User: A lone tryptophan sits in the helical binding site of the zinc resistance-associated protein homolog from Nitratidesulfovibrio vulgaris. What does a minibinder need there?

Target: RGHGNYHGQGQMMGQAYEALTPEKQAKFDSLIDAFNTKVTPLRDKLWAKHTELNALSSNPNTKPEDIRKLTDEITALRTQYRTEAANLDASMQKEVGIKTHFATMGHRGMGGMGGGCGMMGGKGGMGSGMMQMHDGEGPHRGQNM

Starting binder: PPPGELSPAQRQAQREFRQRARDFQILEQIVALAEGERDPAGIARLRERVAREVRPRYPELGQLFTEMLDFSRKGRLSLVLMYRIPVDEALN

Predicted structure:
């Protein structure tokens, strides 16, 4: 099964990279650098918002709408990250000549996680702030429990 | 529960979030070290660290990191995104 399974993915990508000419390797490296420059601020914001979400969810006085707003912001940032990863896949095909799957890499076979994720939804860890209000248990959220 | 107190379920969720935050820091450190490591002995230490600190909770990421460490330094440096995307998806 290919889903959730990284077995061989590192070998396959590494072999493809090492088979490239030096000029294509340099282009690959340049595209990776550009991607990282674009997504570093998204990654930083995602961590800050997850930290904030944890703090709000651990406060029994938090309003449900504050959880929902924060969860919506996290979802928007994750979508933006995936869009940049899809743009990287397109550039790799066009400029380097290799097919990559960065936009779906790491996606567990459970639909972005969660399969259960996490999953989680009304799981016991959320007796007050997290259970119903912030989580649609989206598979793309990756949790569970 | 009394105002200001977390339920047992909330305390458990808090512990799980803190564990994920620690896991993220460990995974990011390993990625950064692998990106820069040039010495075969350092690569062997990183491989041992992956087996000890990554594979127990993230067996599929651990396999990916182990495969990364098998490539030349140039190959490893150029595959940084390959490791960061799965780390980001596992933790976010």
């Amino acid at each position: 099964r290919g889903h959730g399974n990284y077995h061989g993915q590192g070998q396959m990508m590494g072999q493809a990279y090492e088979a490239l000419t030096p000029e294509k390797q340099a282009k690959f490296d340049s595209l990776i650098d550009a991607f990282n420059t674009k997504v570093t601020p998204l990654r930083d914001k995602l961590w800050a918002k997850h930290t904030e979400l944890n703090a709000l969810s651990s406060n029994p006085n938090t309003k449900p709408e504050d959880i929902r707003k924060l969860t919506d912001e996290i979802t928007a940032l994750r979508t933006q990250y995936r869009t940049e990863a899809a743009n990287l896949d397109a550039s790799m095909q066009k400029e380097v000549g290799i097919k990559t799957h960065f936009a779906t890499m790491g996606h567990r076979g459970m639909g972005g996680m969660g399969g259960g994720c996490g999953m989680m939804g009304g799981k016991g860890g959320m007796g007050s702030g997290m259970m119903q209000m912030h989580d649609g248990e989206g598979p793309h959220r990756g949790q569970n429990m | 529960p009394p105002p200001g107190e977390l339920s047992p379920a909330q305390r458990q969720a808090q512990r799980e979030f803190r564990q994920r935050a620690r896991d993220f820091q460990i995974l990011e450190q390993i990625v950064a070290l692998a990106e820069g490591e040039r010495d075969p002995a350092g690569i062997a230490r990183l491989r041992e660290r992956v087996a000890r600190e990554v594979r127990p909770r993230y067996p599929e990421l651990g396999q990916l990191f182990t495969e990364m460490l098998d490539f030349s330094r140039k190959g490893r440096l150029s595959l940084v995104l390959m490791y960061r995307i799965p780390v980001d998806e596992a933790l976010n």

Expert: The binder lays helix 1 against target Trp47, helix 3 near the target's N-terminus, and helix 4 across target Phe28, Ile32 and Arg43. All structures and binding outcomes here are computed predictions, not laboratory measurements.

User: Binder Gln10, in helix 1, grazes target Ser57 and Pro60. Does Q10N make a better or a worse binder?

Expert: A worse one, by prediction. The shorter amide hydrogen-bonds to the backbone of target Ser58, but the binder shifts and its Ser78 loses hydrogen bonds to target Tyr17 and Asp29, perhaps the greater cost.

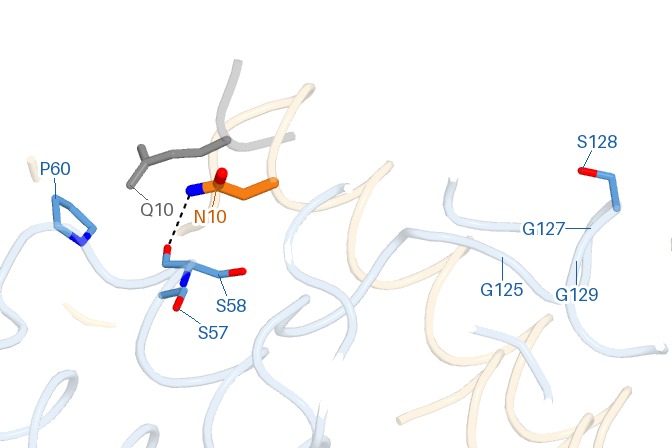
Q10N near target Ser57, Ser58 and Pro60, with the old side chain gray, the new one orange and target residues blue. Here and below, any dashes link polar atoms that lie close in one sampled model; only those that persist from model to model count as bonds in the text.

User: Binder Phe24, in helix 1, rests on target Trp47, while binder Tyr83, in helix 4, has no steady partner. Where does F24H+Y83F land relative to the start?

Expert: On par in the predictions, so the start stays. Histidine still meets target Trp47 and phenylalanine finds no partner, suggesting that one ring can replace another at both positions.

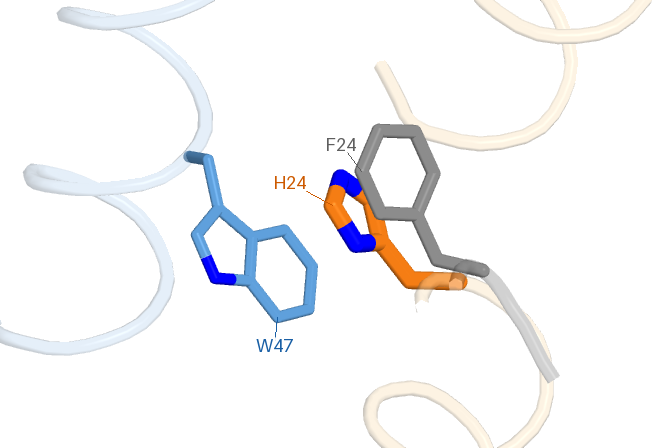
F24H beside target Trp47.

User: Binder Ala9, in helix 1, has no lasting contact, and binder Ser72, in helix 3, hydrogen-bonds to target Glu18. Does A9E+S72V gain affinity?

Expert: Yes, predicted affinity improves, making this the current lead. Neither new residue holds the target, but binder Phe17 now reaches target Trp47, and binder Arg76 reaches target Tyr17. The repositioning may explain the gain, though neither change can be credited alone.

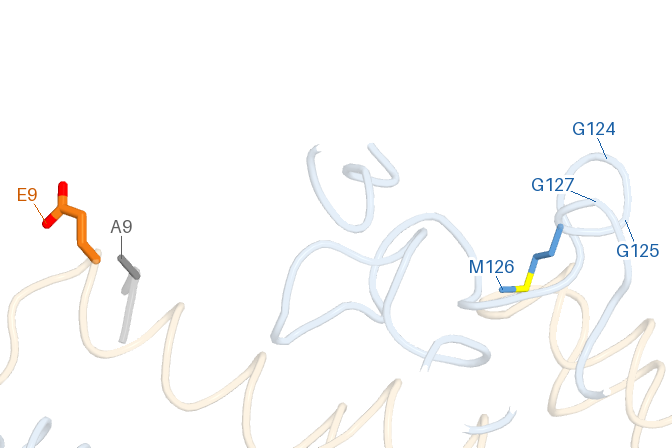
A9E near target Gly124, Gly125, Met126 and Gly127.

User: Binder Phe24 now lies against target Arg43 and Trp47. Is the binder better or worse with F24R?

Expert: Better, as modelled, and it becomes the current lead. Arginine keeps the contact with target Trp47, plausibly laying its positive charge over the electron-rich ring in a cation–pi interaction.

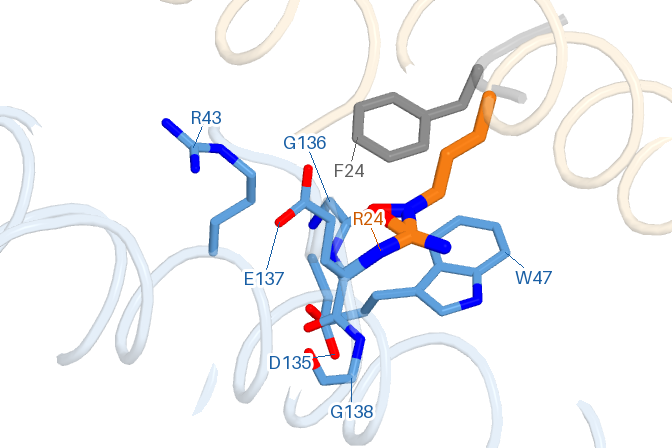
F24R with target Arg43 and Trp47.

User: Binder Tyr83 now brushes target Gly10. Where does Y83L land against the current lead?

Expert: Below it, by prediction. Leucine has no steady partner, and binder Ala21 and Arg76 slip off target Trp47 and Tyr17, respectively. The ring may help seat helix 4, though its own contacts explain little.

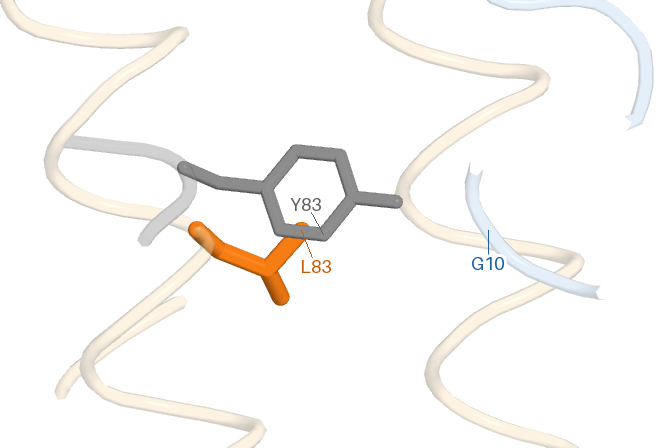
Y83L near target Gly10.

User: Binder Arg24 leans on target Trp47. Is R24S a gain-of-affinity change?

Expert: No, predicted affinity falls sharply. Serine still touches that tryptophan, but is probably too small and lacks the charge to hold the ring as arginine does.

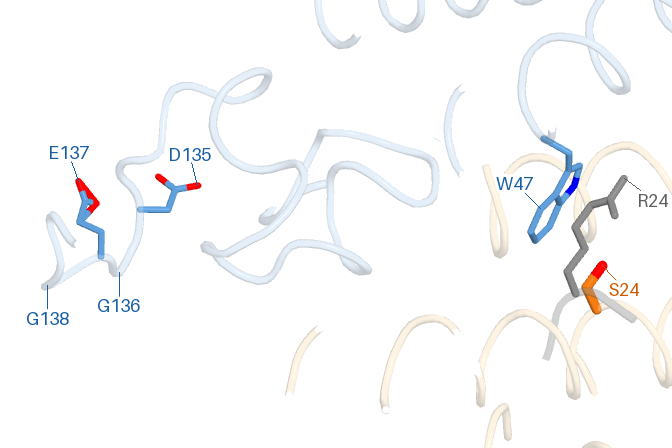
R24S with target Trp47, Asp135 and Glu137.

User: In binder helix 4, Leu77 has no steady contact and Tyr83 skims target Gly10. Does L77V+Y83L make a better or a worse binder?

Expert: A worse one, as computed. Neither replacement engages the target, and binder Phe17 leaves target Trp47 and His50. Y83L is already unfavorable alone, so valine's part is unclear.

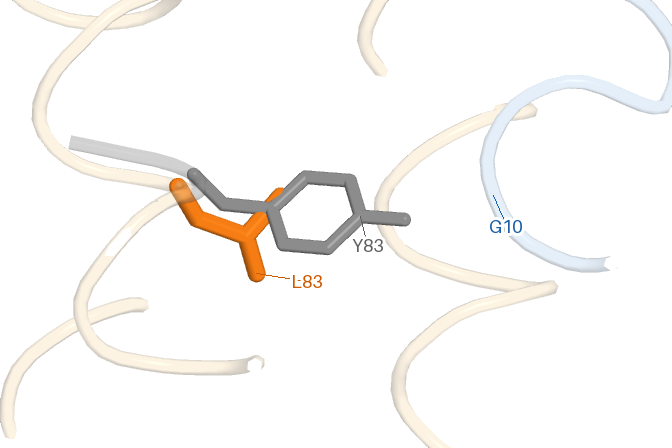
Y83L, from this pair, near target Gly10.

User: Where does R24M land, replacing the binder's arginine on target Trp47?

Expert: Far below the current lead in the predictions. Methionine also reaches the ring, but the binder shifts and its Arg76 loses a salt bridge to target Glu18. Length alone seems insufficient, which points to arginine's flat, charged tip.

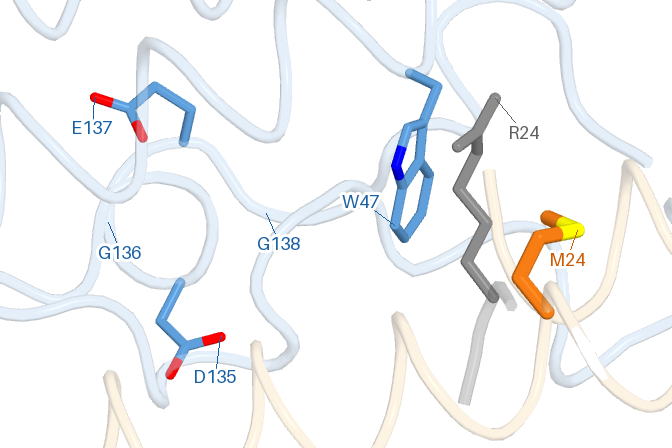
R24M with target Trp47, Asp135 and Glu137.

User: Binder Gln63, in helix 3, contacts target His7, and binder Tyr83 grazes target Gly10. Does Q63E+Y83L raise affinity?

Expert: No, it reduces predicted affinity. Glutamate adds a hydrogen bond to target His7, while leucine again has no partner. Losing the tyrosine could account for this round by itself.

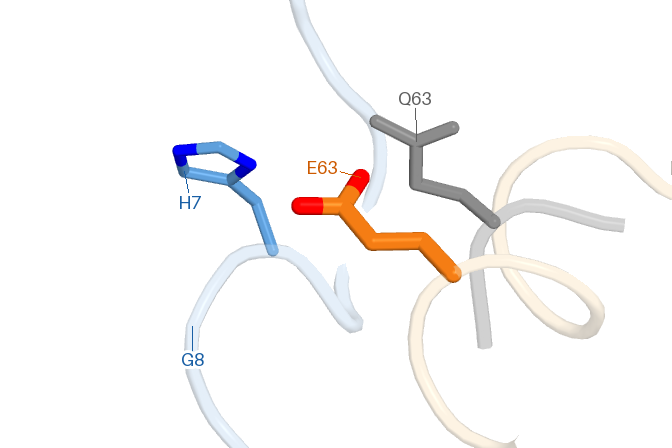
Q63E beside target His7 and Gly8.

User: Binder Leu6, in the opening loop, sits against target Ser58. Is L6N better or worse?

Expert: Neither; predicted binding stays comparable, and the current lead stands. Asparagine only skims that serine, suggesting the leucine's contact contributes little.

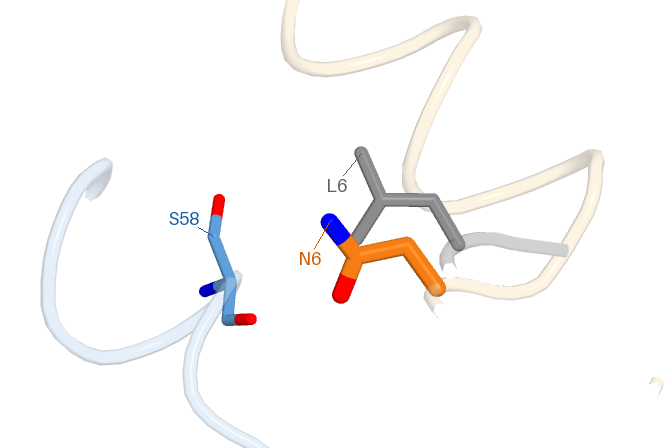
L6N beside target Ser58.

User: Binder Glu28, in helix 1, brushes target Arg43, and binder Arg84, in helix 4, puts a like charge near that arginine. Where does E28S+R84K land?

Expert: On par, as modelled, so it is not kept. Serine has no steady contact, and lysine lightly touches target Asn36, Arg43 and Tyr81. Lysine is still positive, so any repulsion may persist.

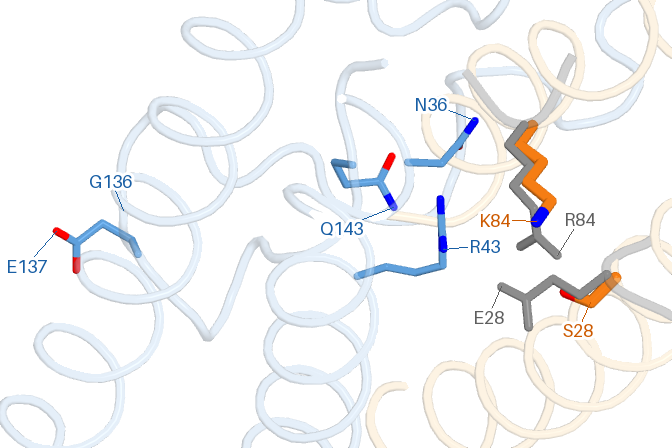
E28S+R84K with target Asn36 and Arg43.

User: The binder's C-terminal Asn92 rests on target Leu46. Is N92D a gain-of-affinity change?

Expert: No, computed affinity drops. Aspartate gains a salt bridge to target Arg78 and a hydrogen bond to target His107, but binder Ser78 and Met82 come away from target Ile32 and Met13, respectively. The new polar contacts may come at the expense of helix 4 packing.

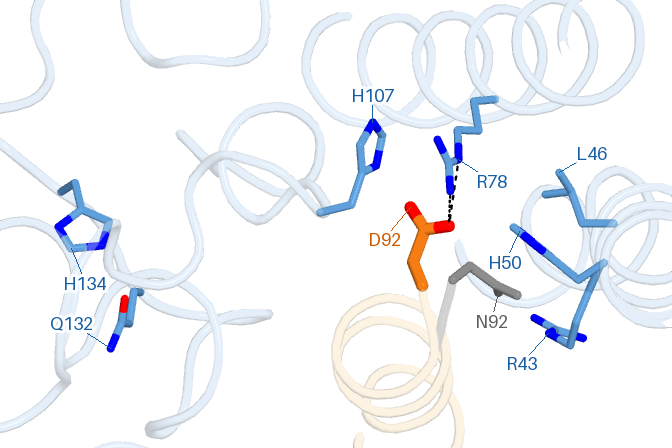
N92D with target Leu46, Arg78 and His107.

User: In binder helix 1, Ala21 touches target Trp47, while binder Arg22 has no regular partner. Does A21V+R22Q make a better or a worse binder?

Expert: Neither, by prediction, so the current lead stays. Valine keeps the tryptophan contact and glutamine makes none. Binder Phe17 loses that ring, perhaps offsetting any benefit from valine's bulk.

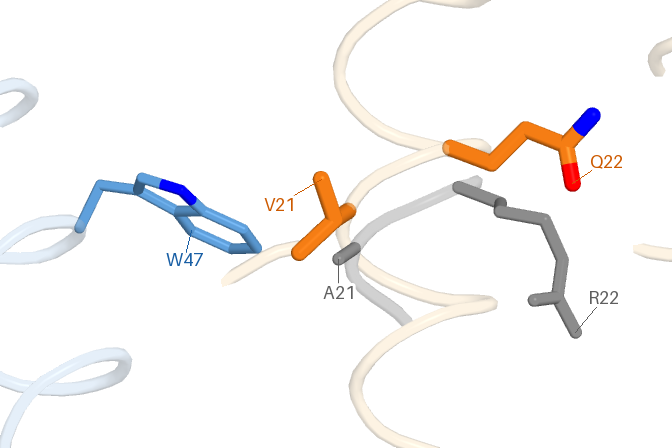
A21V+R22Q near target Trp47.

User: In helix 4, binder Leu81 lies against target Ile32, and binder Leu91 has no steady contact. Where does L81R+L91T land?

Expert: Slightly above the current lead in the predictions, and it takes over. Arginine forms a salt bridge with target Asp33, and threonine grazes target Trp47. The charge pair is a plausible reason, but this round does not isolate it.

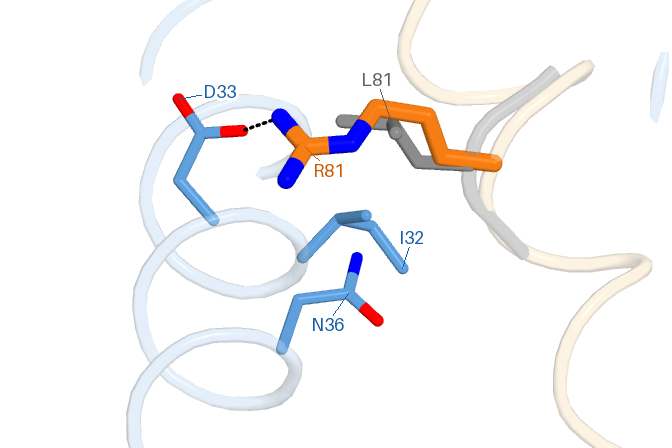
L81R with target Ile32, Asp33 and Asn36.

User: Binder Ala21 meets target Trp47, and binder Arg81 pairs with target Asp33. Does A21V+R81L gain affinity?

Expert: No, predicted affinity declines. Valine stays on the tryptophan, while leucine only brushes target Ile32 and Asn36. Since A21V is tolerated in an earlier pair, the missing salt bridge is the likelier cause.

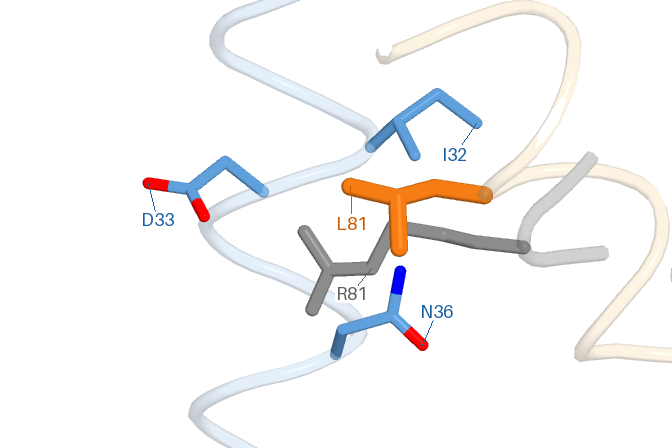
R81L with target Ile32, Asp33 and Asn36.

User: Binder Gln63 now lacks a steady partner, while binder Arg81 bridges to target Asp33. Is Q63E+R81L better or worse?

Expert: Worse, as computed. Glutamate skims target His7 and Arg108, and leucine settles on target Ile32. That hydrophobic contact apparently does not replace the charge pair, although Q63E may share the blame.

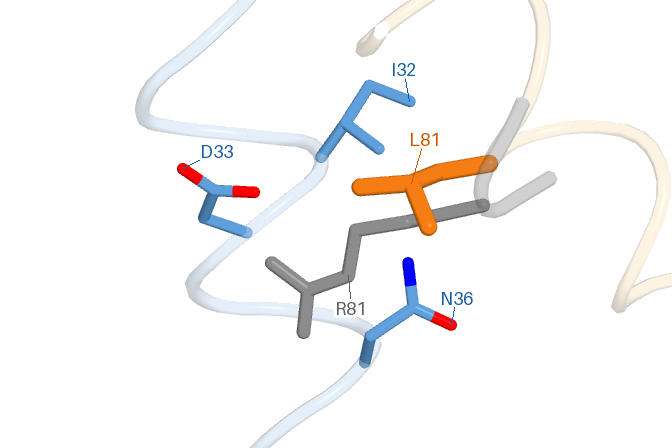
R81L, from this pair, beside target Ile32, Asp33 and Asn36.

User: R24F+R81L replaces the binder arginines on target Trp47 and Asp33. Where does it land?

Expert: Far below the current lead, by prediction. The binder cannot be placed with confidence, so no contacts can explain the drop, though it fits the idea that both arginines help.

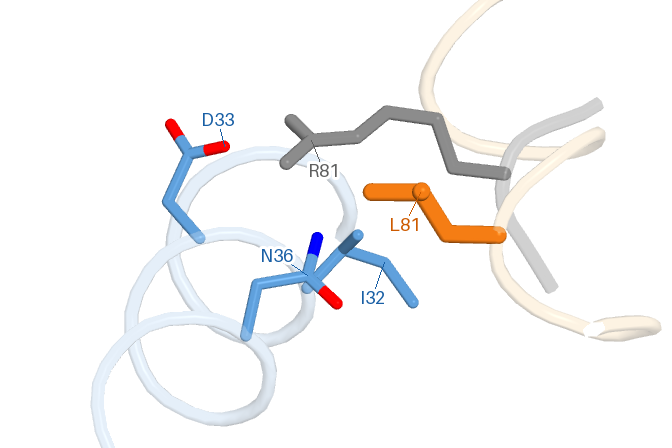
R81L shown with target Ile32, Asp33 and Asn36.

User: Which design comes out best overall?

Expert: The one carrying A9E+F24R+S72V+L81R+L91T, which has a confidently modelled interface and is predicted to bind far better than the start.

Its sequence: PPPGELSPEQRQAQREFRQRARDRQILEQIVALAEGERDPAGIARLRERVAREVRPRYPELGQLFTEMLDFVRKGRLSLVRMYRIPVDEATN

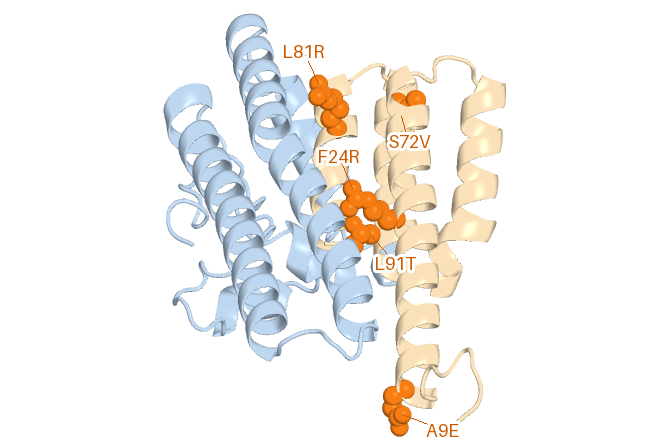
The whole final complex, with the target pale blue, the binder pale orange and side chains that differ from the start as orange spheres.

User: What does this target want from a binder?

Expert: The predictions favor surrounding target Trp47 with an aromatic residue at binder position 17, a small hydrophobic one at 21 and, most clearly, arginine at 24. They also favor arginine at 81, facing target Asp33, and the binder's Glu9 with Val72, though that evidence comes from paired changes.

Other modelled contacts are never varied directly. The binder's hydrophobic Leu79, Met82 and Ile85 cover target Phe28, Met13 and Phe102. Its acidic Asp88 and Glu89 pair with target Arg43, Arg78 and Arg82, and its Arg76 pairs with target Glu18.

The predictions argue against serine, methionine or a return to phenylalanine at binder position 24, and against leucine in place of the ring at 83. They also disfavor Q10N and N92D, where a new local polar bond comes with lost contacts along helix 4.